Scientist: The target is NADPH-dependent FMN reductase from Paenibacillus: MSNVVFIIATPNQSSRLIGVTQYIEKQLQAQGITLTTINVASLPADDLIGTRFDSPAIVAANALVEAADAVVIASPVYKASFSGILKTYLDLLPQKGLVNKIVAPVFIGGTIAHLLSIDYSLKPVLSSLGARLFVSAIYATDSQVTRSGQGDELSFSLNDELAERLDNAIQELFTELKLRAAAPAQAATNL

The starting minibinder is: SIYVEIVHHRTPEQIREILRRRVNKYGFSEADFKQMVSIFSRGKEIYAAGSPDADEELNEFFDNA

Modelled complex:
């Protein structure tokens, strides 16, 4: 039915960003939404750096985006912007790869000052790929995500303020997914 | 960076408007708004000092703020 793809662009599997995306994943799964994940750091580095548009791994990742109703794009703040590895993957999406997608930007950074990188660095790139419908983006600070344990016992918890903002953005996402599902003519022509 | 560009080309009033819109859009508090205004006011002070390294200093400041 509804299909959401996560593009996760942290090189660090222990990143507090994962705590934020896991929270979103759990809420969406509880509603019966099909989830798929593109872990950009797991894509072949030579294909990302070498701009290999015909890479089987890149073609498969792009097929997940094409099939999705919504795209969650998650990045740490690096150098007042999104991560470089995210850009290497976004460069390999088709020209109109985000047309007719519901887009949910997610950032984590050390300071609230970098909130503006959503609108001034990431969204311009996503708009060039055809994105028009954005739900409220999430900007988390590192202090709002508590990381506990290591390895298989790694877990995250979010403070109440962040969780409330996430719940609101997730509700917007549900609303847009329901509106999309109620428009069969557009769903039939998205092939 | 875009933070340096904002410091270079926007008045304090324009910056407050940019920040207010984003704080409201993303659901941050009035205290968060005041913190962001304070951060950009400090950036303006660094820029006004006129150092040849002002842009590098601004980038360092925003990375650590």
């Amino acid at each position: 039915m509804s299909n959401v793809v996560f593009i996760i662009a942290t090189p660090n599997q222990s990143s507090r960003l994962i705590g934020v995306t896991q929270y979103i994943e759990k809420q969406l799964q509880a509603q019966g939404i099909t989830l798929t994940t593109i872990n950009v750091a797991s894509l072949p580095a030579d294909d990302l750096i070498g701009t290999r548009f015909d890479s089987p791994a890149i073609v498969a990742a792009n097929a997940l985006v094409e099939a999705a109703d919504a795209v969650v794009i998650a990045s740490p703040v690096y150098k007042a912007s999104f991560s470089g590895i995210l850009k290497t993957y976004l460069d390999l999406l088709p020209q109109k790869g985000l047309v007719n997608k519901i887009v949910a930007p997610v950032f984590i950074g050390g300071t609230i000052a970098h909130l503006l990188s959503i609108d001034y660095s990431l969204k311009p790139v996503l708009s060039s790929l055809g994105a028009r419908l954005f739900v409220s983006a999430i900007y988390a600070t590192d202090s709002q995500v508590t990381r506990s344990g290591q390895g298989d016992e790694l877990s995250f918890s979010l403070n109440d303020e962040l969780a409330e903002r996430l719940d609101n953005a997730i509700q917007e996402l549900f609303t847009e997914l329901k509106l999309r599902a109620a428009a069969p003519a557009q769903a039939a022509t998205n092939l | 960076s875009i933070y340096v560009e904002i410091v270079h080309h926007r008045t304090p009033e324009q910056i407050r408007e940019i920040l207010r819109r984003r704080v409201n859009k993303y659901g941050f508090s009035e205290a968060d708004f005041k913190q962001m205004v304070s951060i950009f006011s400090r950036g303006k002070e660094i820029y006004a000092a006129g150092s040849p390294d002002a842009d590098e200093e601004l980038n360092e400041f925003f990375d650590n703020a």

Colleague: All the structures and outcomes we discuss are a model's predictions, plausible but unconfirmed by measurement.

Scientist: Does the binder attach better after M36E, in its third helix?

Colleague: No, it is predicted to attach less well. A flexible, greasy side chain becomes a charged one, but neither version settles reliably on the target, so contacts can't explain the drop. The start remains the working design.

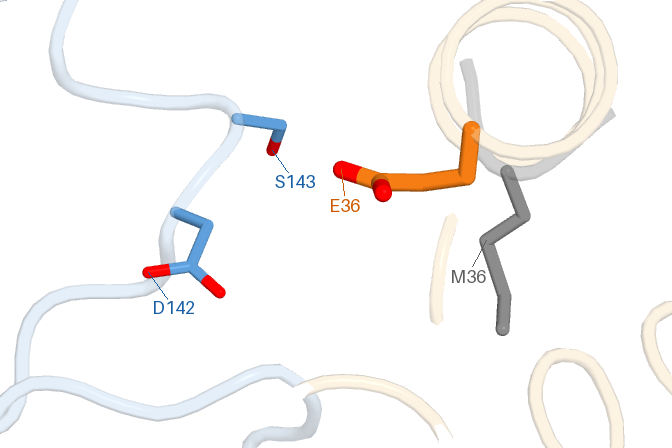
M36E near target Asp142 and Ser143, with the old binder laid onto the new pose, the old side chain gray, the new one orange and target residues blue. Throughout, dashed lines are the polar contacts of just the one model drawn; the text goes by what most predictions agree on, which may be fewer bonds.

Scientist: Does Y26A, in the second helix, gain or lose affinity?

Colleague: It loses predicted affinity, so the binder keeps Tyr26. Alanine removes both an aromatic ring and a hydroxyl, though without a dependable pose I can't say which matters.

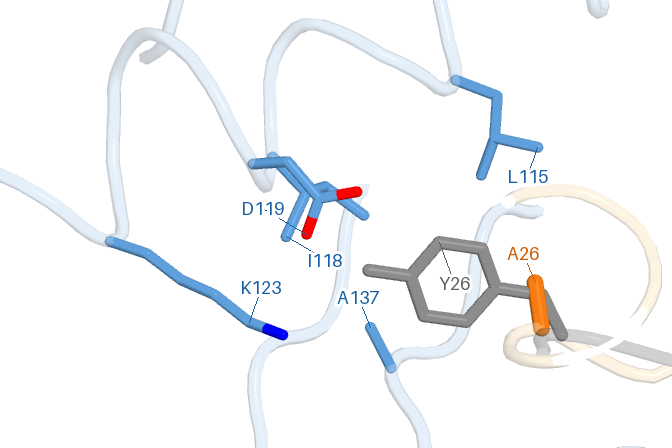
Y26A with target Leu115, Ile118, Asp119, Lys123 and Ala137.

Scientist: M36S: good idea or bad idea for binding?

Colleague: Bad idea; modelled binding drops. The placement is still uncertain, but small, polar serine and charged glutamate both trail methionine, which suggests this position prefers a hydrophobic side chain.

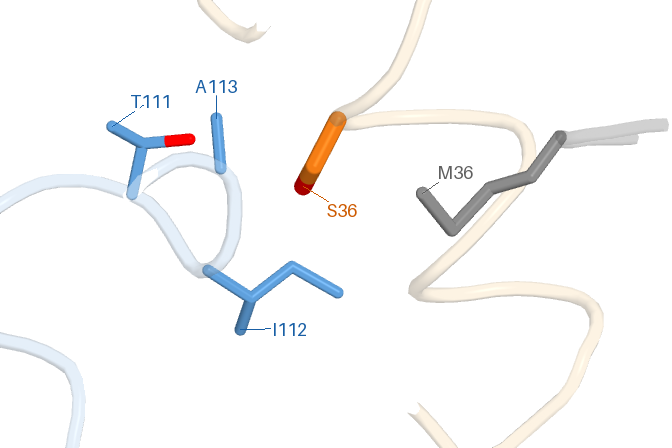
M36S near target Thr111, Ile112 and Ala113, with the old binder laid onto the new pose.

Scientist: Weaker or stronger with D32F, in the third helix?

Colleague: Weaker, in the prediction. A small acid gives way to a bulky ring, and I have no trustworthy contacts to explain the cost.

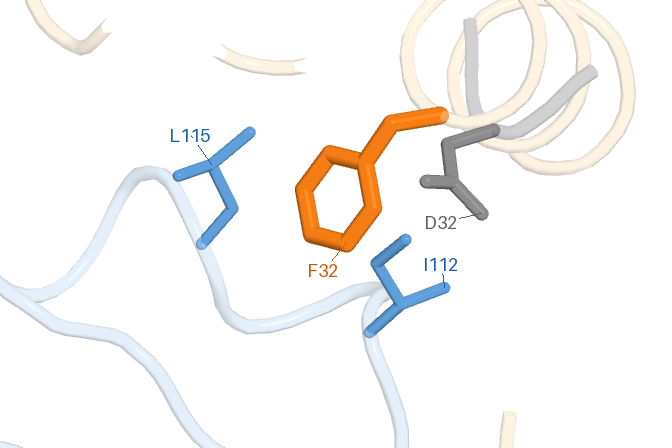
D32F with target Ile112 and Leu115.

Scientist: Could R22K, in the second helix, give a tighter hold?

Colleague: No, the expected hold stays similar. Both side chains are long and positive, and neither yields a clear pose. The binder keeps Arg22.

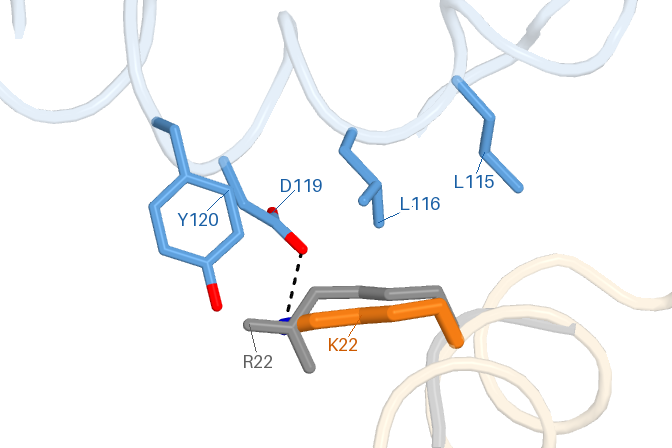
R22K with target Leu115, Leu116, Asp119 and Tyr120.

Scientist: Does it attach better after S29D, in the loop following that helix?

Colleague: No, predicted attachment is about as before. The swap adds a negative charge, leaves the placement unresolved and isn't kept.

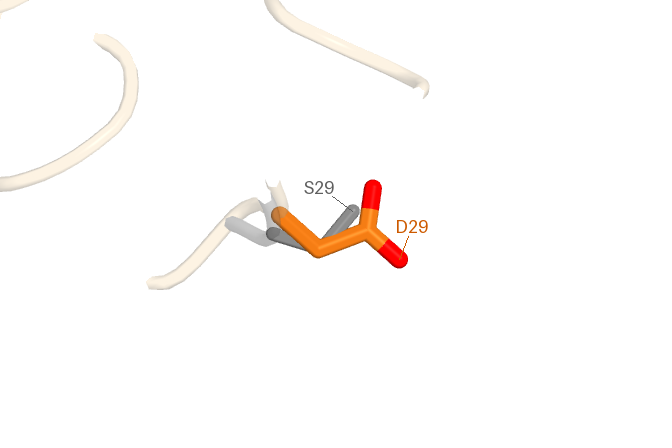
S29D, with no target residue near enough to draw.

Scientist: Is affinity gained or lost with I2L, in the first helix?

Colleague: Computed affinity is lost. Leucine only moves the branch in a hydrophobic side chain, and the poses are too doubtful to show why that hurts.

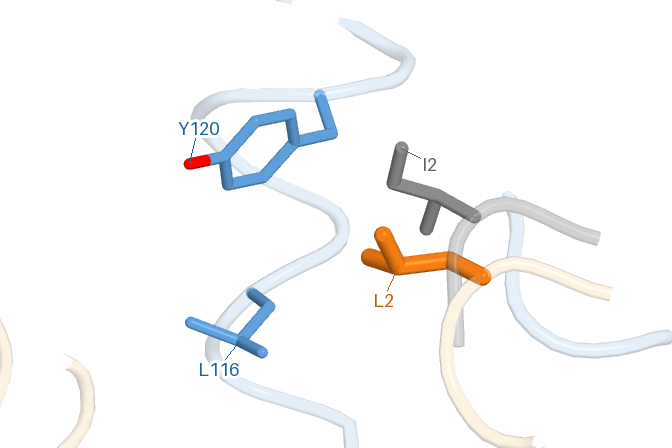
I2L with target Leu116 and Tyr120.

Scientist: Is Y26I a good or bad idea?

Colleague: A bad one; predicted binding falls, again with no settled pose. Isoleucine is larger than alanine yet also trails tyrosine, so hydrophobic bulk alone seems insufficient. The working design is still the start.

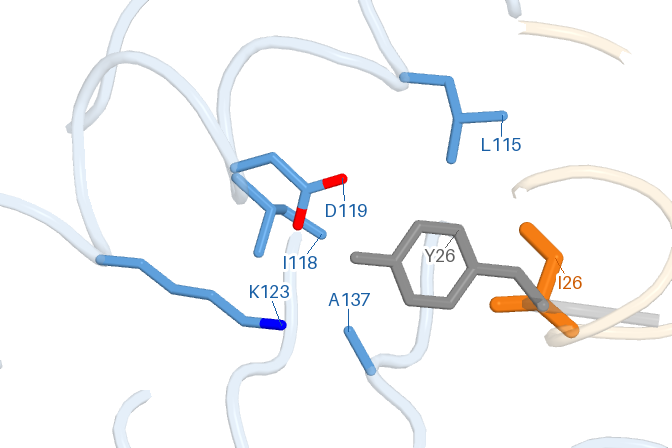
Y26I with target Leu115, Ile118, Asp119, Lys123 and Ala137.

Scientist: Weaker or stronger with F28H, in the loop after the second helix?

Colleague: Stronger, by prediction, and the binder now takes a definite pose. Its His28 rests against target Ile112, Leu115, Tyr139 and Arg165, and hydrogen-bonds to that arginine. Histidine keeps a flat ring while adding nitrogens that phenylalanine lacks, which probably suits this partly greasy, partly polar patch. This becomes the working design.

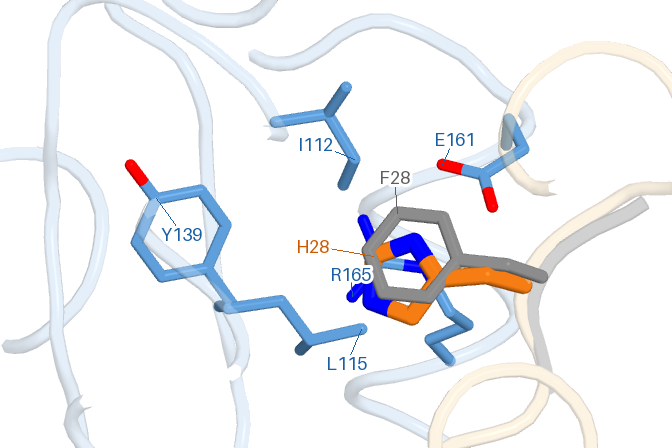
F28H with target Ile112, Leu115, Tyr139, Glu161 and Arg165.

Scientist: Could V23W, in the second helix, tighten the hold?

Colleague: No, the modelled hold is far looser. Binder Val23 only grazes target Leu115, and with tryptophan the pose becomes unreliable. There may be no room for such a large ring, so valine stays.

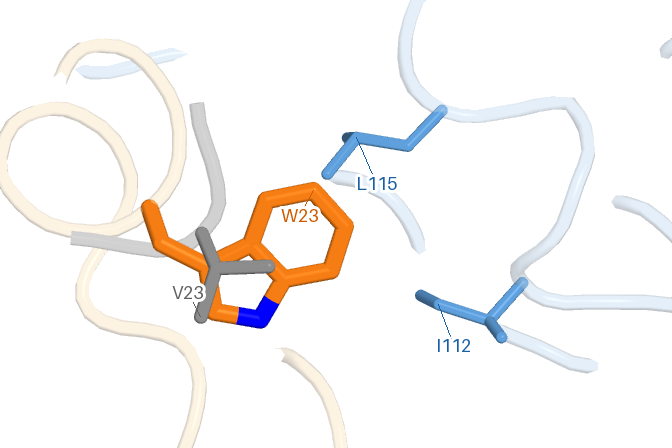
V23W with target Ile112 and Leu115.

Scientist: With His28 in the binder, does R22K improve attachment?

Colleague: No, it is predicted to attach about as before. Lysine, like arginine, lies against target Leu116 and Asp119 and forms a salt bridge with the latter. The two seem interchangeable, and the working design is unchanged.

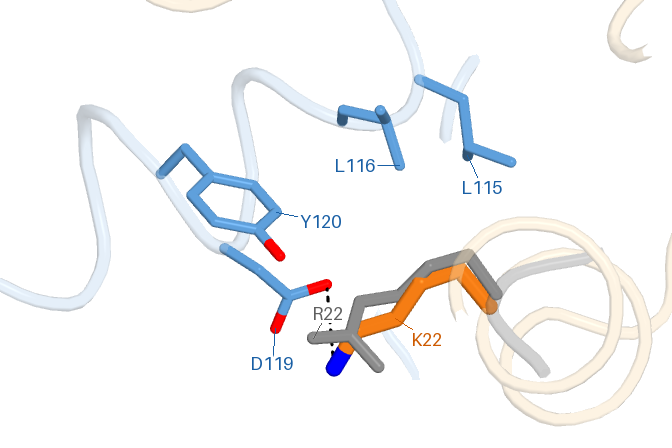
R22K beside target Leu115, Leu116, Asp119 and Tyr120.

Scientist: Does Y26V gain or lose affinity?

Colleague: It loses a great deal of predicted affinity. Binder Tyr26 nestles against target Leu115, Ile118, Asp119 and Ala137, hydrogen-bonding to Asp119 and Lys123. With valine, no convincing pose remains. Alanine, isoleucine and valine all lack tyrosine's reach and hydroxyl, which may be why each falls short.

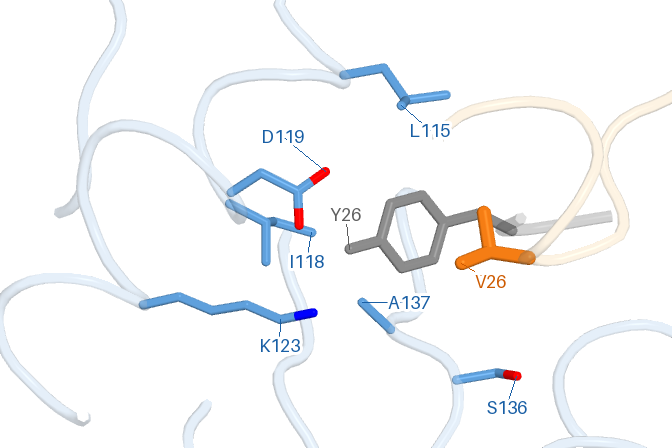
Y26V with target Leu115, Ile118, Asp119, Lys123, Ser136 and Ala137.

Scientist: And D32F on this working design: good idea or bad?

Colleague: Bad; computed binding drops sharply and the placement turns uncertain. Binder Asp32 touches target Ile112 and sits near the like-charged Glu161, so removing the acid might look helpful. The contacts don't explain the loss, and aspartate stays.

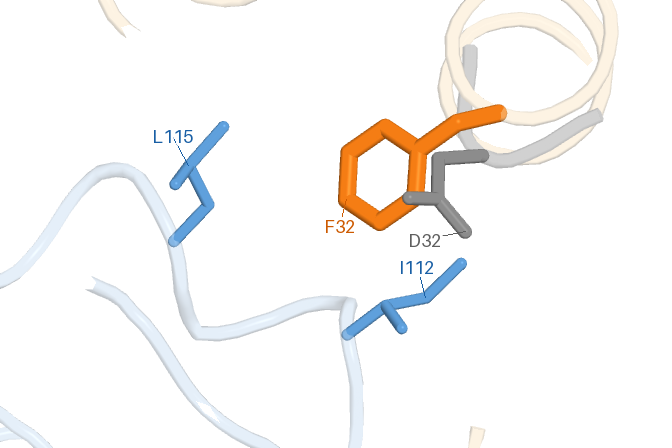
D32F beside target Ile112 and Leu115.

Scientist: Weaker or stronger with I2A?

Colleague: Neither, in the model. Alanine still touches target Tyr120 as isoleucine does, although binder Tyr3 loses its hydrogen bond to target His114. Since leucine fares worse in the starting design, size alone doesn't explain this position. The swap isn't kept.

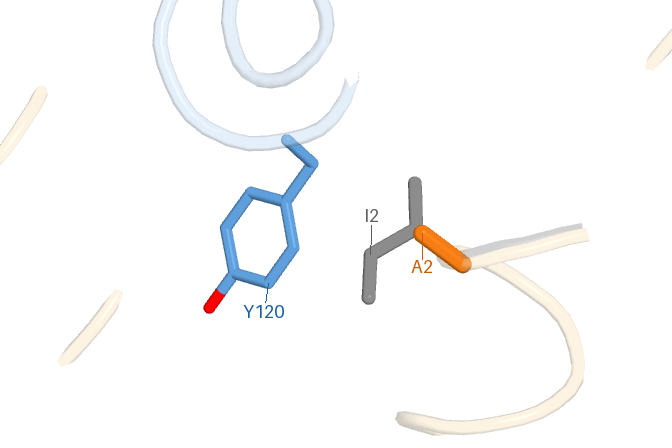
I2A with target Tyr120.

Scientist: Could R22T give a tighter hold?

Colleague: Yes, the predicted hold is tighter. Threonine gives up the salt bridge to target Asp119, keeps contact with Leu116 and adds Leu115. Elsewhere, binder Tyr3 loses a hydrogen bond to the backbone of target Ala113, and binder His28 leaves target Ile112 and Tyr139. Despite those losses, a compact, uncharged side chain appears to suit the two leucines better than a long, positive one. R22T joins F28H in the working design.

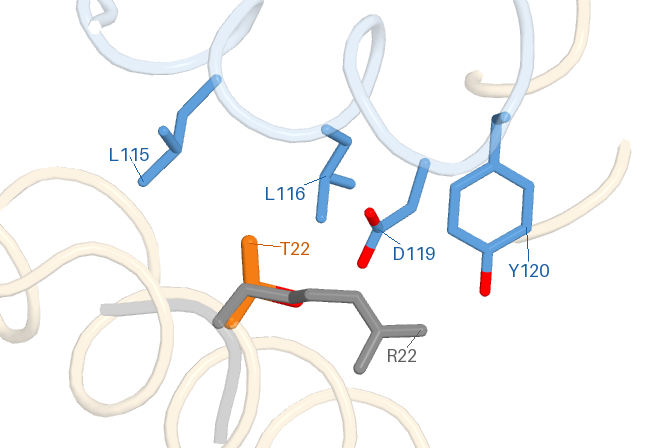
R22T with target Leu115, Leu116, Asp119 and Tyr120.

Scientist: Does the binder attach better after T22I?

Colleague: No, expected attachment is about the same. Isoleucine meets the same two target leucines and also touches Asp119. Both side chains branch close to the backbone, so that shape may count for more than threonine's hydroxyl. The binder keeps Thr22.

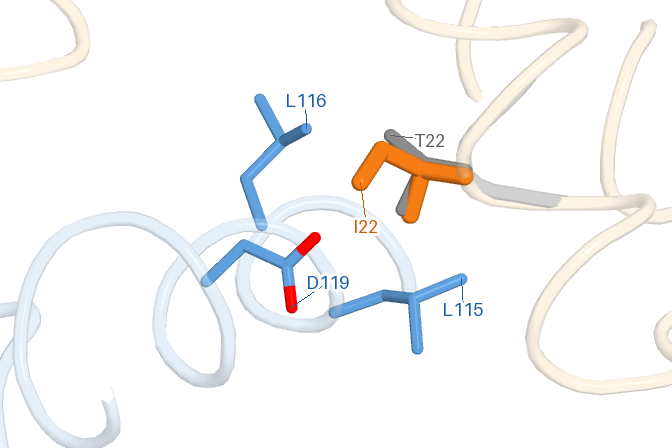
T22I with target Leu115, Leu116 and Asp119.

Scientist: Does Y3E, in the first helix, gain or lose affinity?

Colleague: It gains a great deal of predicted affinity. Binder Tyr3 lies against target Ala80, Ala113, His114 and Leu116, with hydrogen bonds to His114 and Ser117. Glutamate keeps only the contact and hydrogen bond with His114.

The surroundings shift too. Binder Ile18 now meets target Leu116, and binder Asp63 hydrogen-bonds to target His114. Binder Tyr26, Asp32 and Met36 lose their contacts with target Leu115, Ile112 and Ala113, respectively. Perhaps removing the ring lets the binder settle with acidic partners around that histidine. The swap is kept.

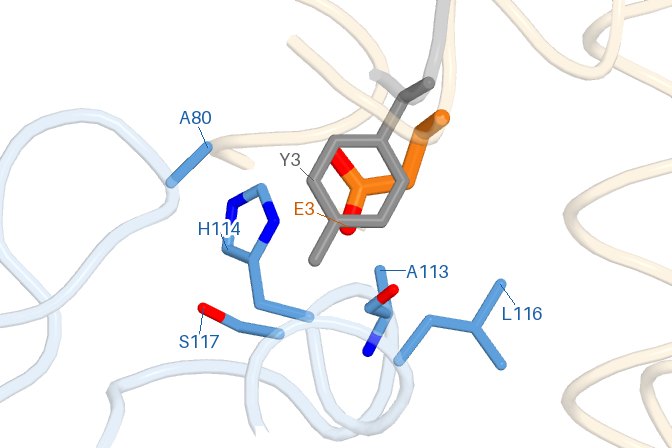
Y3E with target Ala80, Ala113, His114, Leu116 and Ser117.

Scientist: Which design is best overall?

Colleague: The one carrying F28H, R22T and Y3E. Its modelled interface is well defined, and it is predicted to bind far better than the start.

Its sequence is: SIEVEIVHHRTPEQIREILRRTVNKYGHSEADFKQMVSIFSRGKEIYAAGSPDADEELNEFFDNA

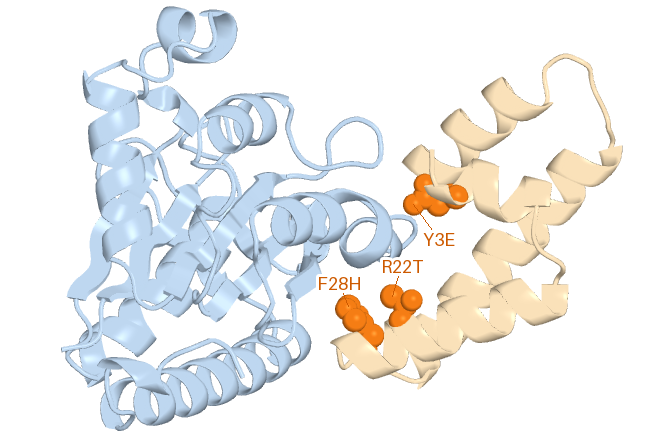
The whole final complex, with the target pale blue, the binder pale orange and side chains that differ from the start as orange spheres.

Scientist: What does this target want from a binder?

Colleague: The predictions favor covering target Ile112, Ala113, Leu115 and Leu116 with uncharged, mostly hydrophobic side chains. Binder Ile18, Leu19, Thr22, Gln35, Met36 and Ile39 do that, though only positions 22 and 36 are varied here. Position 22 prefers threonine or isoleucine to a long, positive residue, even at the price of a salt bridge, and position 36 prefers methionine to serine or glutamate.

Around that patch, they favor specific hydrogen-bonding partners: glutamate at binder position 3 for target His114, tyrosine at 26 for target Asp119 and Lys123, and histidine at 28 for target Arg165. Binder Asp63 also bonds to target His114, and binder Lys25 forms a salt bridge with target Asp119, but no swap tests either.

The predictions argue against aliphatic replacements for binder Tyr26, leucine at position 2, tyrosine at 3, tryptophan at 23, and phenylalanine at 28 or 32. On this surface, they favor a well-placed polar group over extra bulk.